Q: What surface does this nanobody cover on its target, a bacterial DUF4143 domain-containing protein?

A: A mostly helical face, together with neighboring loops and a little strand. It mixes hydrophobic side chains with polar and acidic ones.

Q: Here is the target sequence: MASSKYYFFDVGVVSSLQGREFRTGTPEFGEAFETYFMHELTSYSDYVSGEPLSYWRSTTGFEVDFIIGDHTAVEVKAKENISPQDIKSLQALAEEKKLKRYLCVSLEPRLRRFGGVTVLPFREFLDALRNGEYA

And here is the starting nanobody: QVQLQESGGGLVQAGGSLRLSCAASGSNFSSLYMGWYRQAPGKQRELVAVIYKTITLYADSVKGRFTISRDNAKNTVYLQMDSLRPEDTAVYYCNAIEMGGSIYRYWGQGTQVTVSS

Backbone model:
Amino acid sequence: MASSKYYFFDVGVVSSLQGREFRTGTPEFGEAFETYFMHELTSYSDYVSGEPLSYWRSTTGFEVDFIIGDHTAVEVKAKENISPQDIKSLQALAEEKKLKRYLCVSLEPRLRRFGGVTVLPFREFLDALRNGEYA
Amino acid sequence: QVQLQESGGGLVQAGGSLRLSCAASGSNFSSLYMGWYRQAPGKQRELVAVIYKTITLYADSVKGRFTISRDNAKNTVYLQMDSLRPEDTAVYYCNAIEMGGSIYRYWGQGTQVTVSS
């Protein structure tokens, strides 16, 4: 198996989603974006970190898409403008204060913080992931 | 546990076609994230195509030439490869991702595709 494990996908795949088969803001684009990240994060888990990948669901029905190991929650939202409603589940998890970081991966152009949650561009997230910054 | 068995690889001339199959067992097939990856000698394994529900995604290098599909009744995913080129030569691996408490990824053993010029 190739040793360059954190480069299984080029961020160009995400750009191809945006330009060709799906329109931003549709449910289909959102599902395609999440499908891409399912494959990307499982490759990271298998070949870079060796840490388990799981999800979180509260008794009241909140869900967070990905938990990396025991330290990083990741919610993926294929939107250019993240609202408080978009991060409610991630904020509910953040109130438990059991993880090191709570990330909303988005189409926004700049990183910002919002109530214990970091909202960041997907390219910045992928670069940080590849560089081991979330270990 | 999910087990994956690829078939359909072989030798084909440039411009030709092949259809790869991947039979899956041991899980609820319709809920799996399925995909095809490939690895050429001396290169890293790369994504070719993935399918989940009605969503399909393709690497730019194969768009318009390759088609991923699935048959839930047969627990099988397919990769139809048309207009093959020598640079498509690789071992092709079937991939499944299962959510069942944790997120698990499974690989087949691979099937060789060789495209002669």

How should I read the positions and results?

A: Numbering is sequential along each chain, with no antibody scheme. All structures and binding effects are computed rather than measured, so they may be mistaken. Each variant is made from the running best and compared with it.

Q: What happens on changing the binder's methionine 34 to phenylalanine?

A: Predicted affinity falls. Met34, in CDR1, only grazes the target's His39, and with phenylalanine the complex has no reliable placement. So small a contact explains little, though a rigid ring might fit poorly within the nanobody itself.

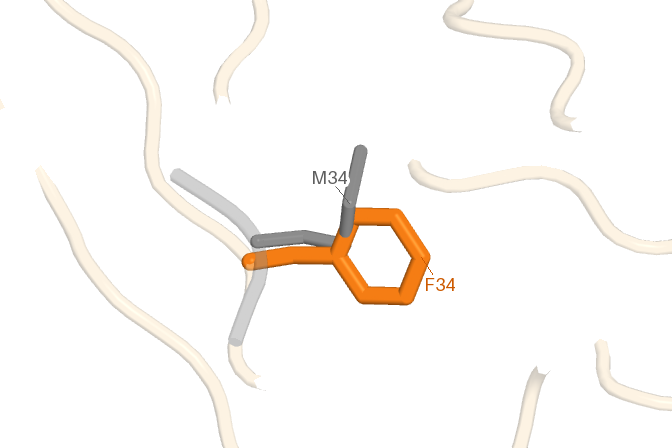
Methionine 34 to phenylalanine, with no target residue near enough to draw; close-ups show the old side chain in gray, the new in orange and target residues in blue. These views use one predicted model apiece and draw its polar contacts as dashes; some don't hold up in repeat predictions, and the text doesn't count them.

Q: And tyrosine 52 to histidine, in CDR2?

A: The calculation favors it, and it becomes the running best. Both rings make only glancing contact with the target's Glu31 and Thr35. A smaller polar ring may sit more easily beside them, but the contacts do not explain the gain.

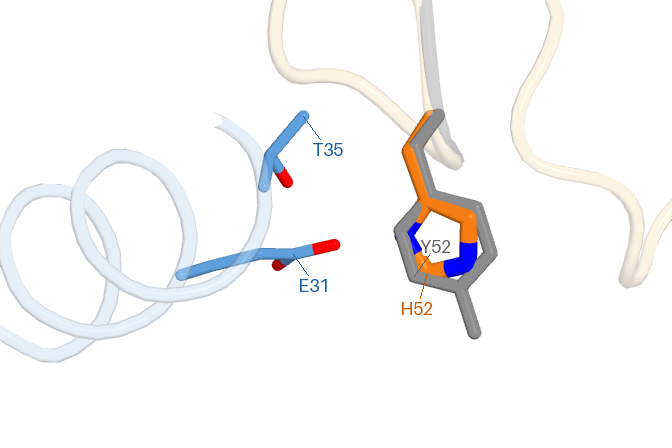
Tyrosine 52 to histidine, beside the target's Glu31 and Thr35.

Q: With His52 in place, what does isoleucine 97 to methionine do?

A: It brings a large predicted loss. Ile97, in CDR3, rests against the target's Met38, His39 and Thr42, and the variant yields no dependable bound structure. Methionine is also hydrophobic, so its longer, unbranched shape may be the difficulty.

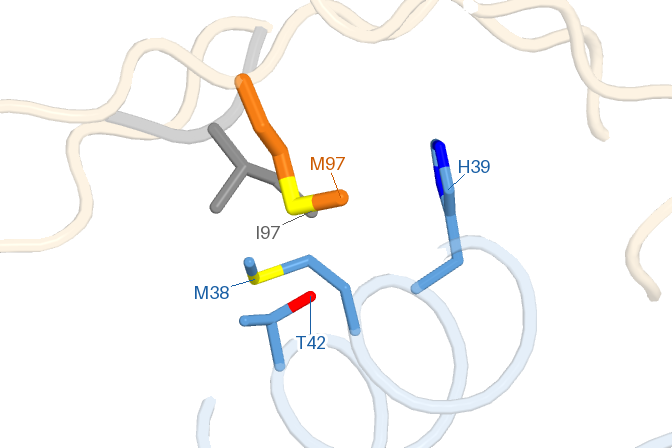
Isoleucine 97 to methionine, with the target's Met38, His39 and Thr42.

Q: How does leucine 57 to tyrosine fare?

A: Predicted affinity falls sharply. Leu57, in CDR2, lies against the target's Phe22 and Tyr36, an aromatic patch well suited to a nonpolar side chain. With tyrosine the binding arrangement becomes uncertain, perhaps because the larger ring and its hydroxyl lack room.

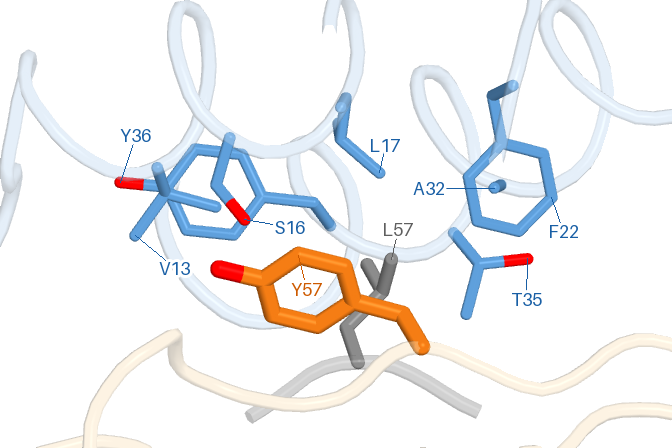
Leucine 57 to tyrosine, among target residues including Leu17, Phe22, Thr35 and Tyr36.

Q: What about isoleucine 97 to aspartate?

A: This is strongly disfavored by the calculation. No trustworthy model of the complex emerges to replace isoleucine's packing against the target's Met38, His39 and Thr42. Aspartate offers less nonpolar surface and would probably bury a charge, which is costly.

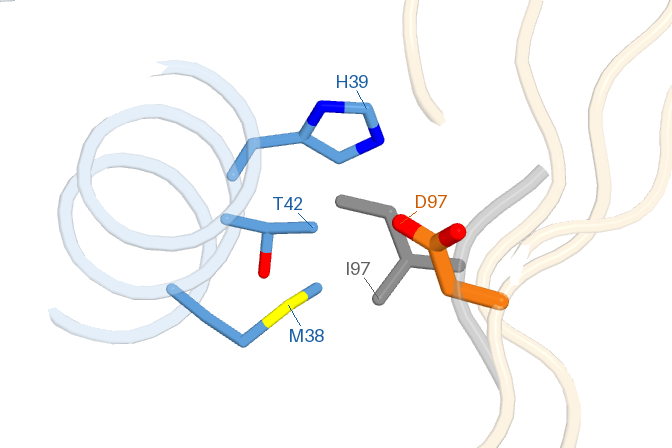
Isoleucine 97 to aspartate, facing the target's Met38, His39 and Thr42.

Q: And isoleucine 97 to valine?

A: Again the predicted loss is large, and the binder's placement is unresolved. Valine keeps the branching but is one carbon shorter. Taken with methionine and aspartate, this suggests that the surface around the target's Met38, His39 and Thr42 needs isoleucine's reach and shape as well as its hydrophobicity.

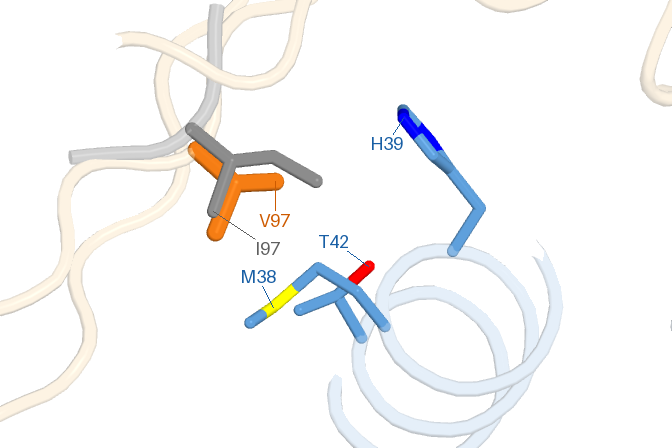
Isoleucine 97 to valine, with the target's Met38, His39 and Thr42.

Q: What comes of tyrosine 33 to phenylalanine, in CDR1?

A: The calculation disfavors it. Tyr33 leans on the target's Thr35 and Met38, whereas the phenylalanine variant cannot be positioned with confidence. Only the hydroxyl is removed, so that group seems to matter, although the packing alone does not show why.

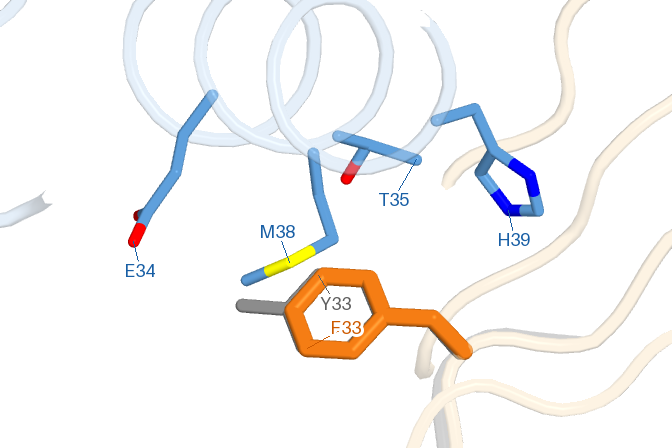
Tyrosine 33 to phenylalanine, near the target's Glu34, Thr35, Met38 and His39.

Q: How about isoleucine 103 to tryptophan, in CDR3?

A: Predicted affinity falls steeply. Ile103 nestles among the target's Met38, Leu53, Ser54 and Phe66, and forms a backbone-to-backbone hydrogen bond with Leu53. Tryptophan leaves no credible bound arrangement. Its broad double ring may not match a niche that also holds the binder's backbone close.

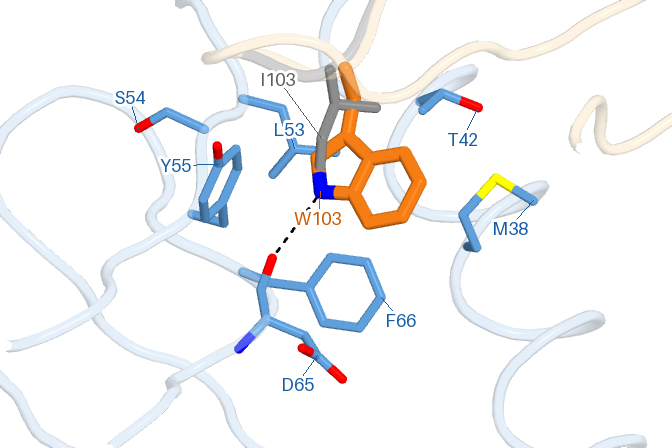
Isoleucine 103 to tryptophan, among target residues including Met38, Leu53, Ser54 and Phe66.

Q: What does methionine 99 to arginine do in the same loop?

A: It gives a large predicted gain and joins His52 in the running best. Met99 packs against the target's Met38 and Tyr55. Arginine keeps both contacts and adds a salt bridge to the target's Glu34. The likely advantage is that its long stem can pack as methionine does while its positive tip reaches the acid. Elsewhere, the binder's framework Tyr37 picks up contact with the target's Tyr6.

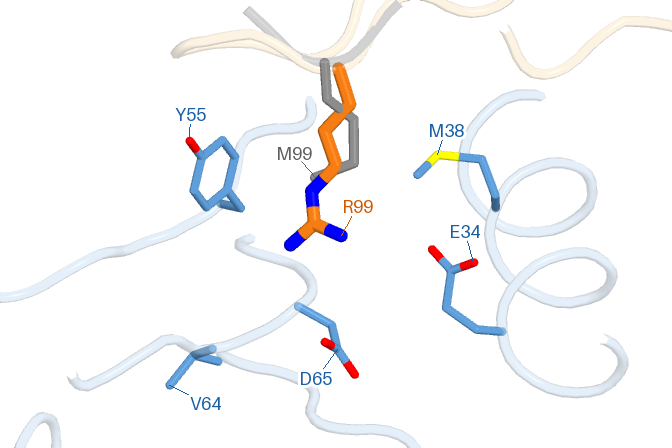
Methionine 99 to arginine, with target residues including Glu34, Met38 and Tyr55.

Q: And threonine 54 to serine, in CDR2?

A: Predicted affinity is essentially unchanged, so Thr54 stays. Neither residue holds a lasting contact with the target here. Serine keeps the hydroxyl, and the missing methyl group apparently contributes little.

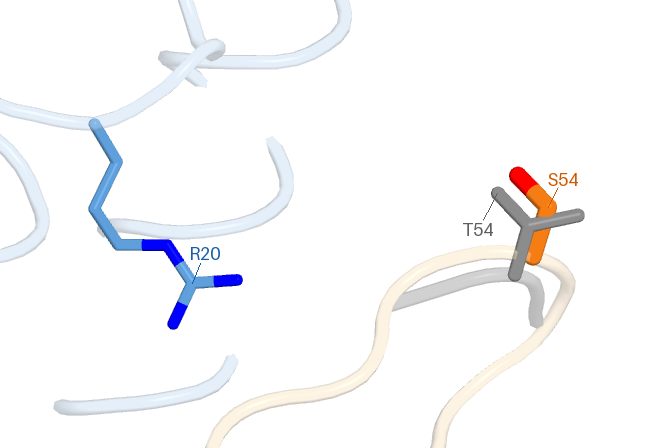
Threonine 54 to serine, with the target's Arg20.

Q: What is the effect of isoleucine 103 to leucine?

A: A large predicted loss. Leucine retains the packing with the target's Met38, Leu53 and Phe66, and the backbone bond to Leu53, but loses Ser54. Farther off, the binder's Tyr37 leaves the target's Tyr6, its Lys63 loses a hydrogen bond to Ser16, and its Arg105 loses one to the backbone of His39.

Leucine is the same size as isoleucine, so moving the branch may shift how the whole binder sits. Together with the tryptophan result, this points to a niche that selects for shape.

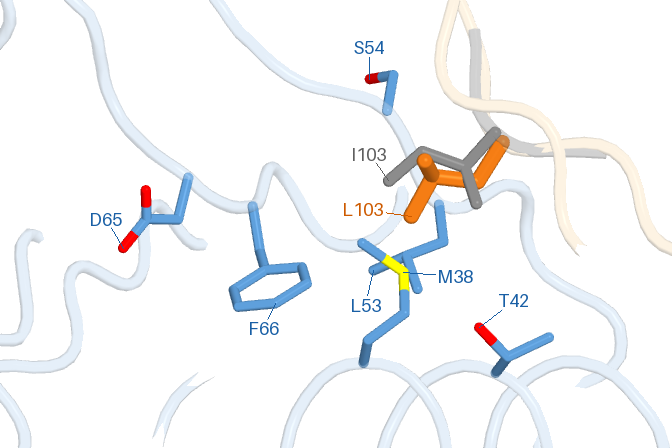
Isoleucine 103 to leucine, among target residues including Met38, Leu53, Ser54 and Phe66.

Q: How does methionine 34 to leucine turn out?

A: The calculation is about neutral, and Met34 is kept. Both side chains just brush the target's His39, and the binder's Tyr37 loses its contact with the target's Tyr6 at no evident cost. This position seems to accept an aliphatic replacement more readily than phenylalanine's ring.

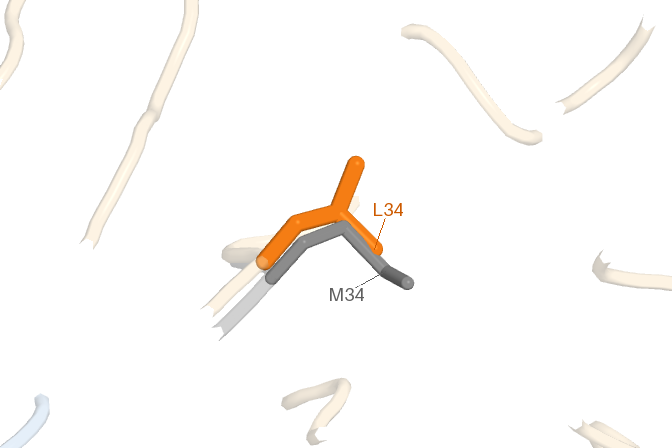
Methionine 34 to leucine, with no target residue close enough to appear.

Q: What about threonine 56 to proline, in CDR2?

A: Predicted affinity rises, and Pro56 is carried forward with His52 and Arg99. Neither threonine nor proline touches the target consistently, but nearby binder residues gain contacts. Val50 now packs against the target's Thr35, and the backbones of Lys53 and Thr54 hydrogen-bond to the target's Glu31. Meanwhile the binder's Tyr37 lets go of Tyr6, and its Lys63 of Ser16.

Proline restricts the backbone, so it may hold CDR2 in a shape that meets Glu31 better.

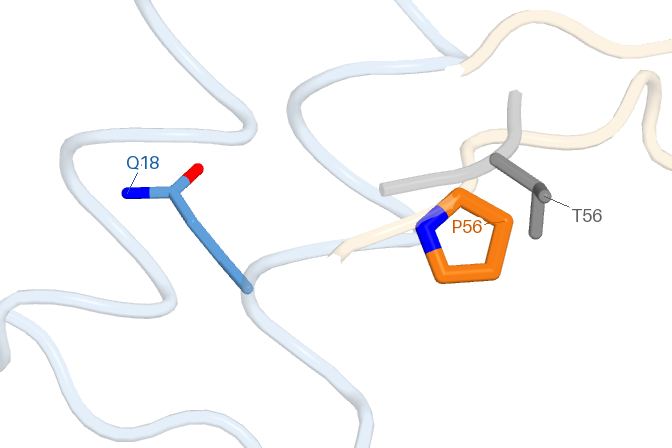
Threonine 56 to proline, with the target's Gln18.

Q: And tyrosine 33 to alanine?

A: The calculation disfavors this heavily. In the running best, Tyr33 hydrogen-bonds to the target's Glu34 and packs against Glu34 and Met38. Alanine only skims Met38 and His39. The binder's Leu47 also loses the target's Phe9, and its Ile103 loses Met38. Phenylalanine removes the hydroxyl and alanine the ring as well, so both parts probably contribute, though those variants have different backgrounds.

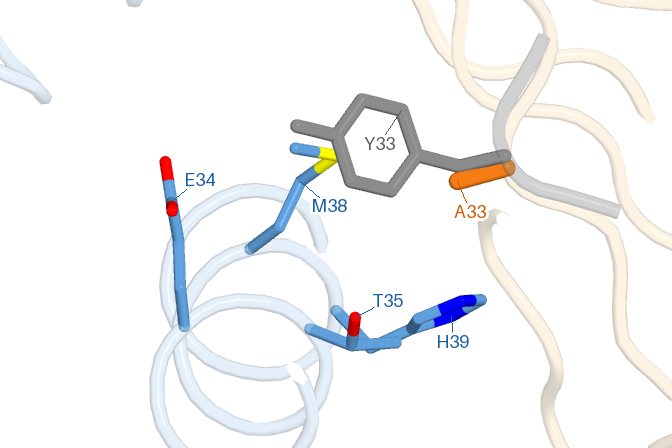
Tyrosine 33 to alanine, near the target's Glu34, Thr35, Met38 and His39.

Q: What happens with arginine 99 to methionine?

A: There is a predicted loss, so Arg99 remains. Methionine still packs against the target's Met38 and Tyr55 and adds Asp65, but the salt bridge to Glu34 disappears. Elsewhere the binder's Leu57 gains the target's Phe22 and its Lys63 regains Ser16, while its Gln44 and Leu47 lose Tyr7 and Phe9, respectively. Arginine is favored over methionine both with and without Pro56, which supports the charge pairing as the reason.

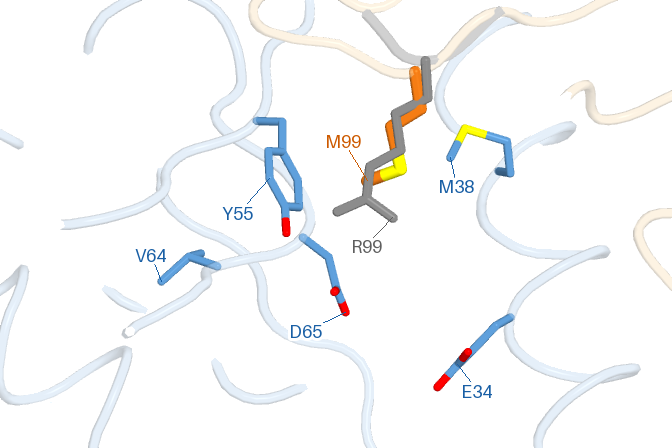
Arginine 99 to methionine, with target residues including Glu34, Met38, Tyr55 and Asp65.

Q: Which design is best overall?

A: The one combining tyrosine 52 to histidine, threonine 56 to proline and methionine 99 to arginine. Its predicted affinity is far above that of the start, and its interface is modelled with confidence.

Its sequence is: QVQLQESGGGLVQAGGSLRLSCAASGSNFSSLYMGWYRQAPGKQRELVAVIHKTIPLYADSVKGRFTISRDNAKNTVYLQMDSLRPEDTAVYYCNAIERGGSIYRYWGQGTQVTVSS

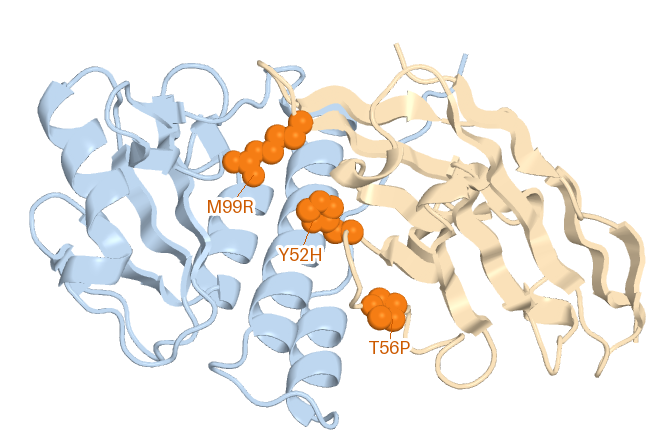
The whole final complex, with the target in pale blue, the binder in pale orange and the side chains that differ from the start as orange spheres.

Q: So what does this target want from a binder?

A: The predictions favor closely fitted packing around the target's Met38, flanked by partners for its acidic residues. On the binder, that means isoleucine at 97 and 103, tyrosine at 33, and a long, positive arginine at 99, with the latter two engaging the target's Glu34. In CDR2 they favor a compact hydrophobic leucine at 57, histidine at 52, and proline at 56, which seems to help the loop's backbone meet the target's Glu31.

The binder's Arg105 pairs with the target's Asp46, its Ile55 lies against Phe22, and its framework Tyr37 and Leu47 cover Phe9, though no variant tests these positions.

The calculation argues against larger aromatic residues at binder positions 34, 57 and 103, a negative charge at 97, and trimming Tyr33. Even conservative swaps at the two CDR3 isoleucines bring large predicted losses, so shape appears to count as much as hydrophobicity.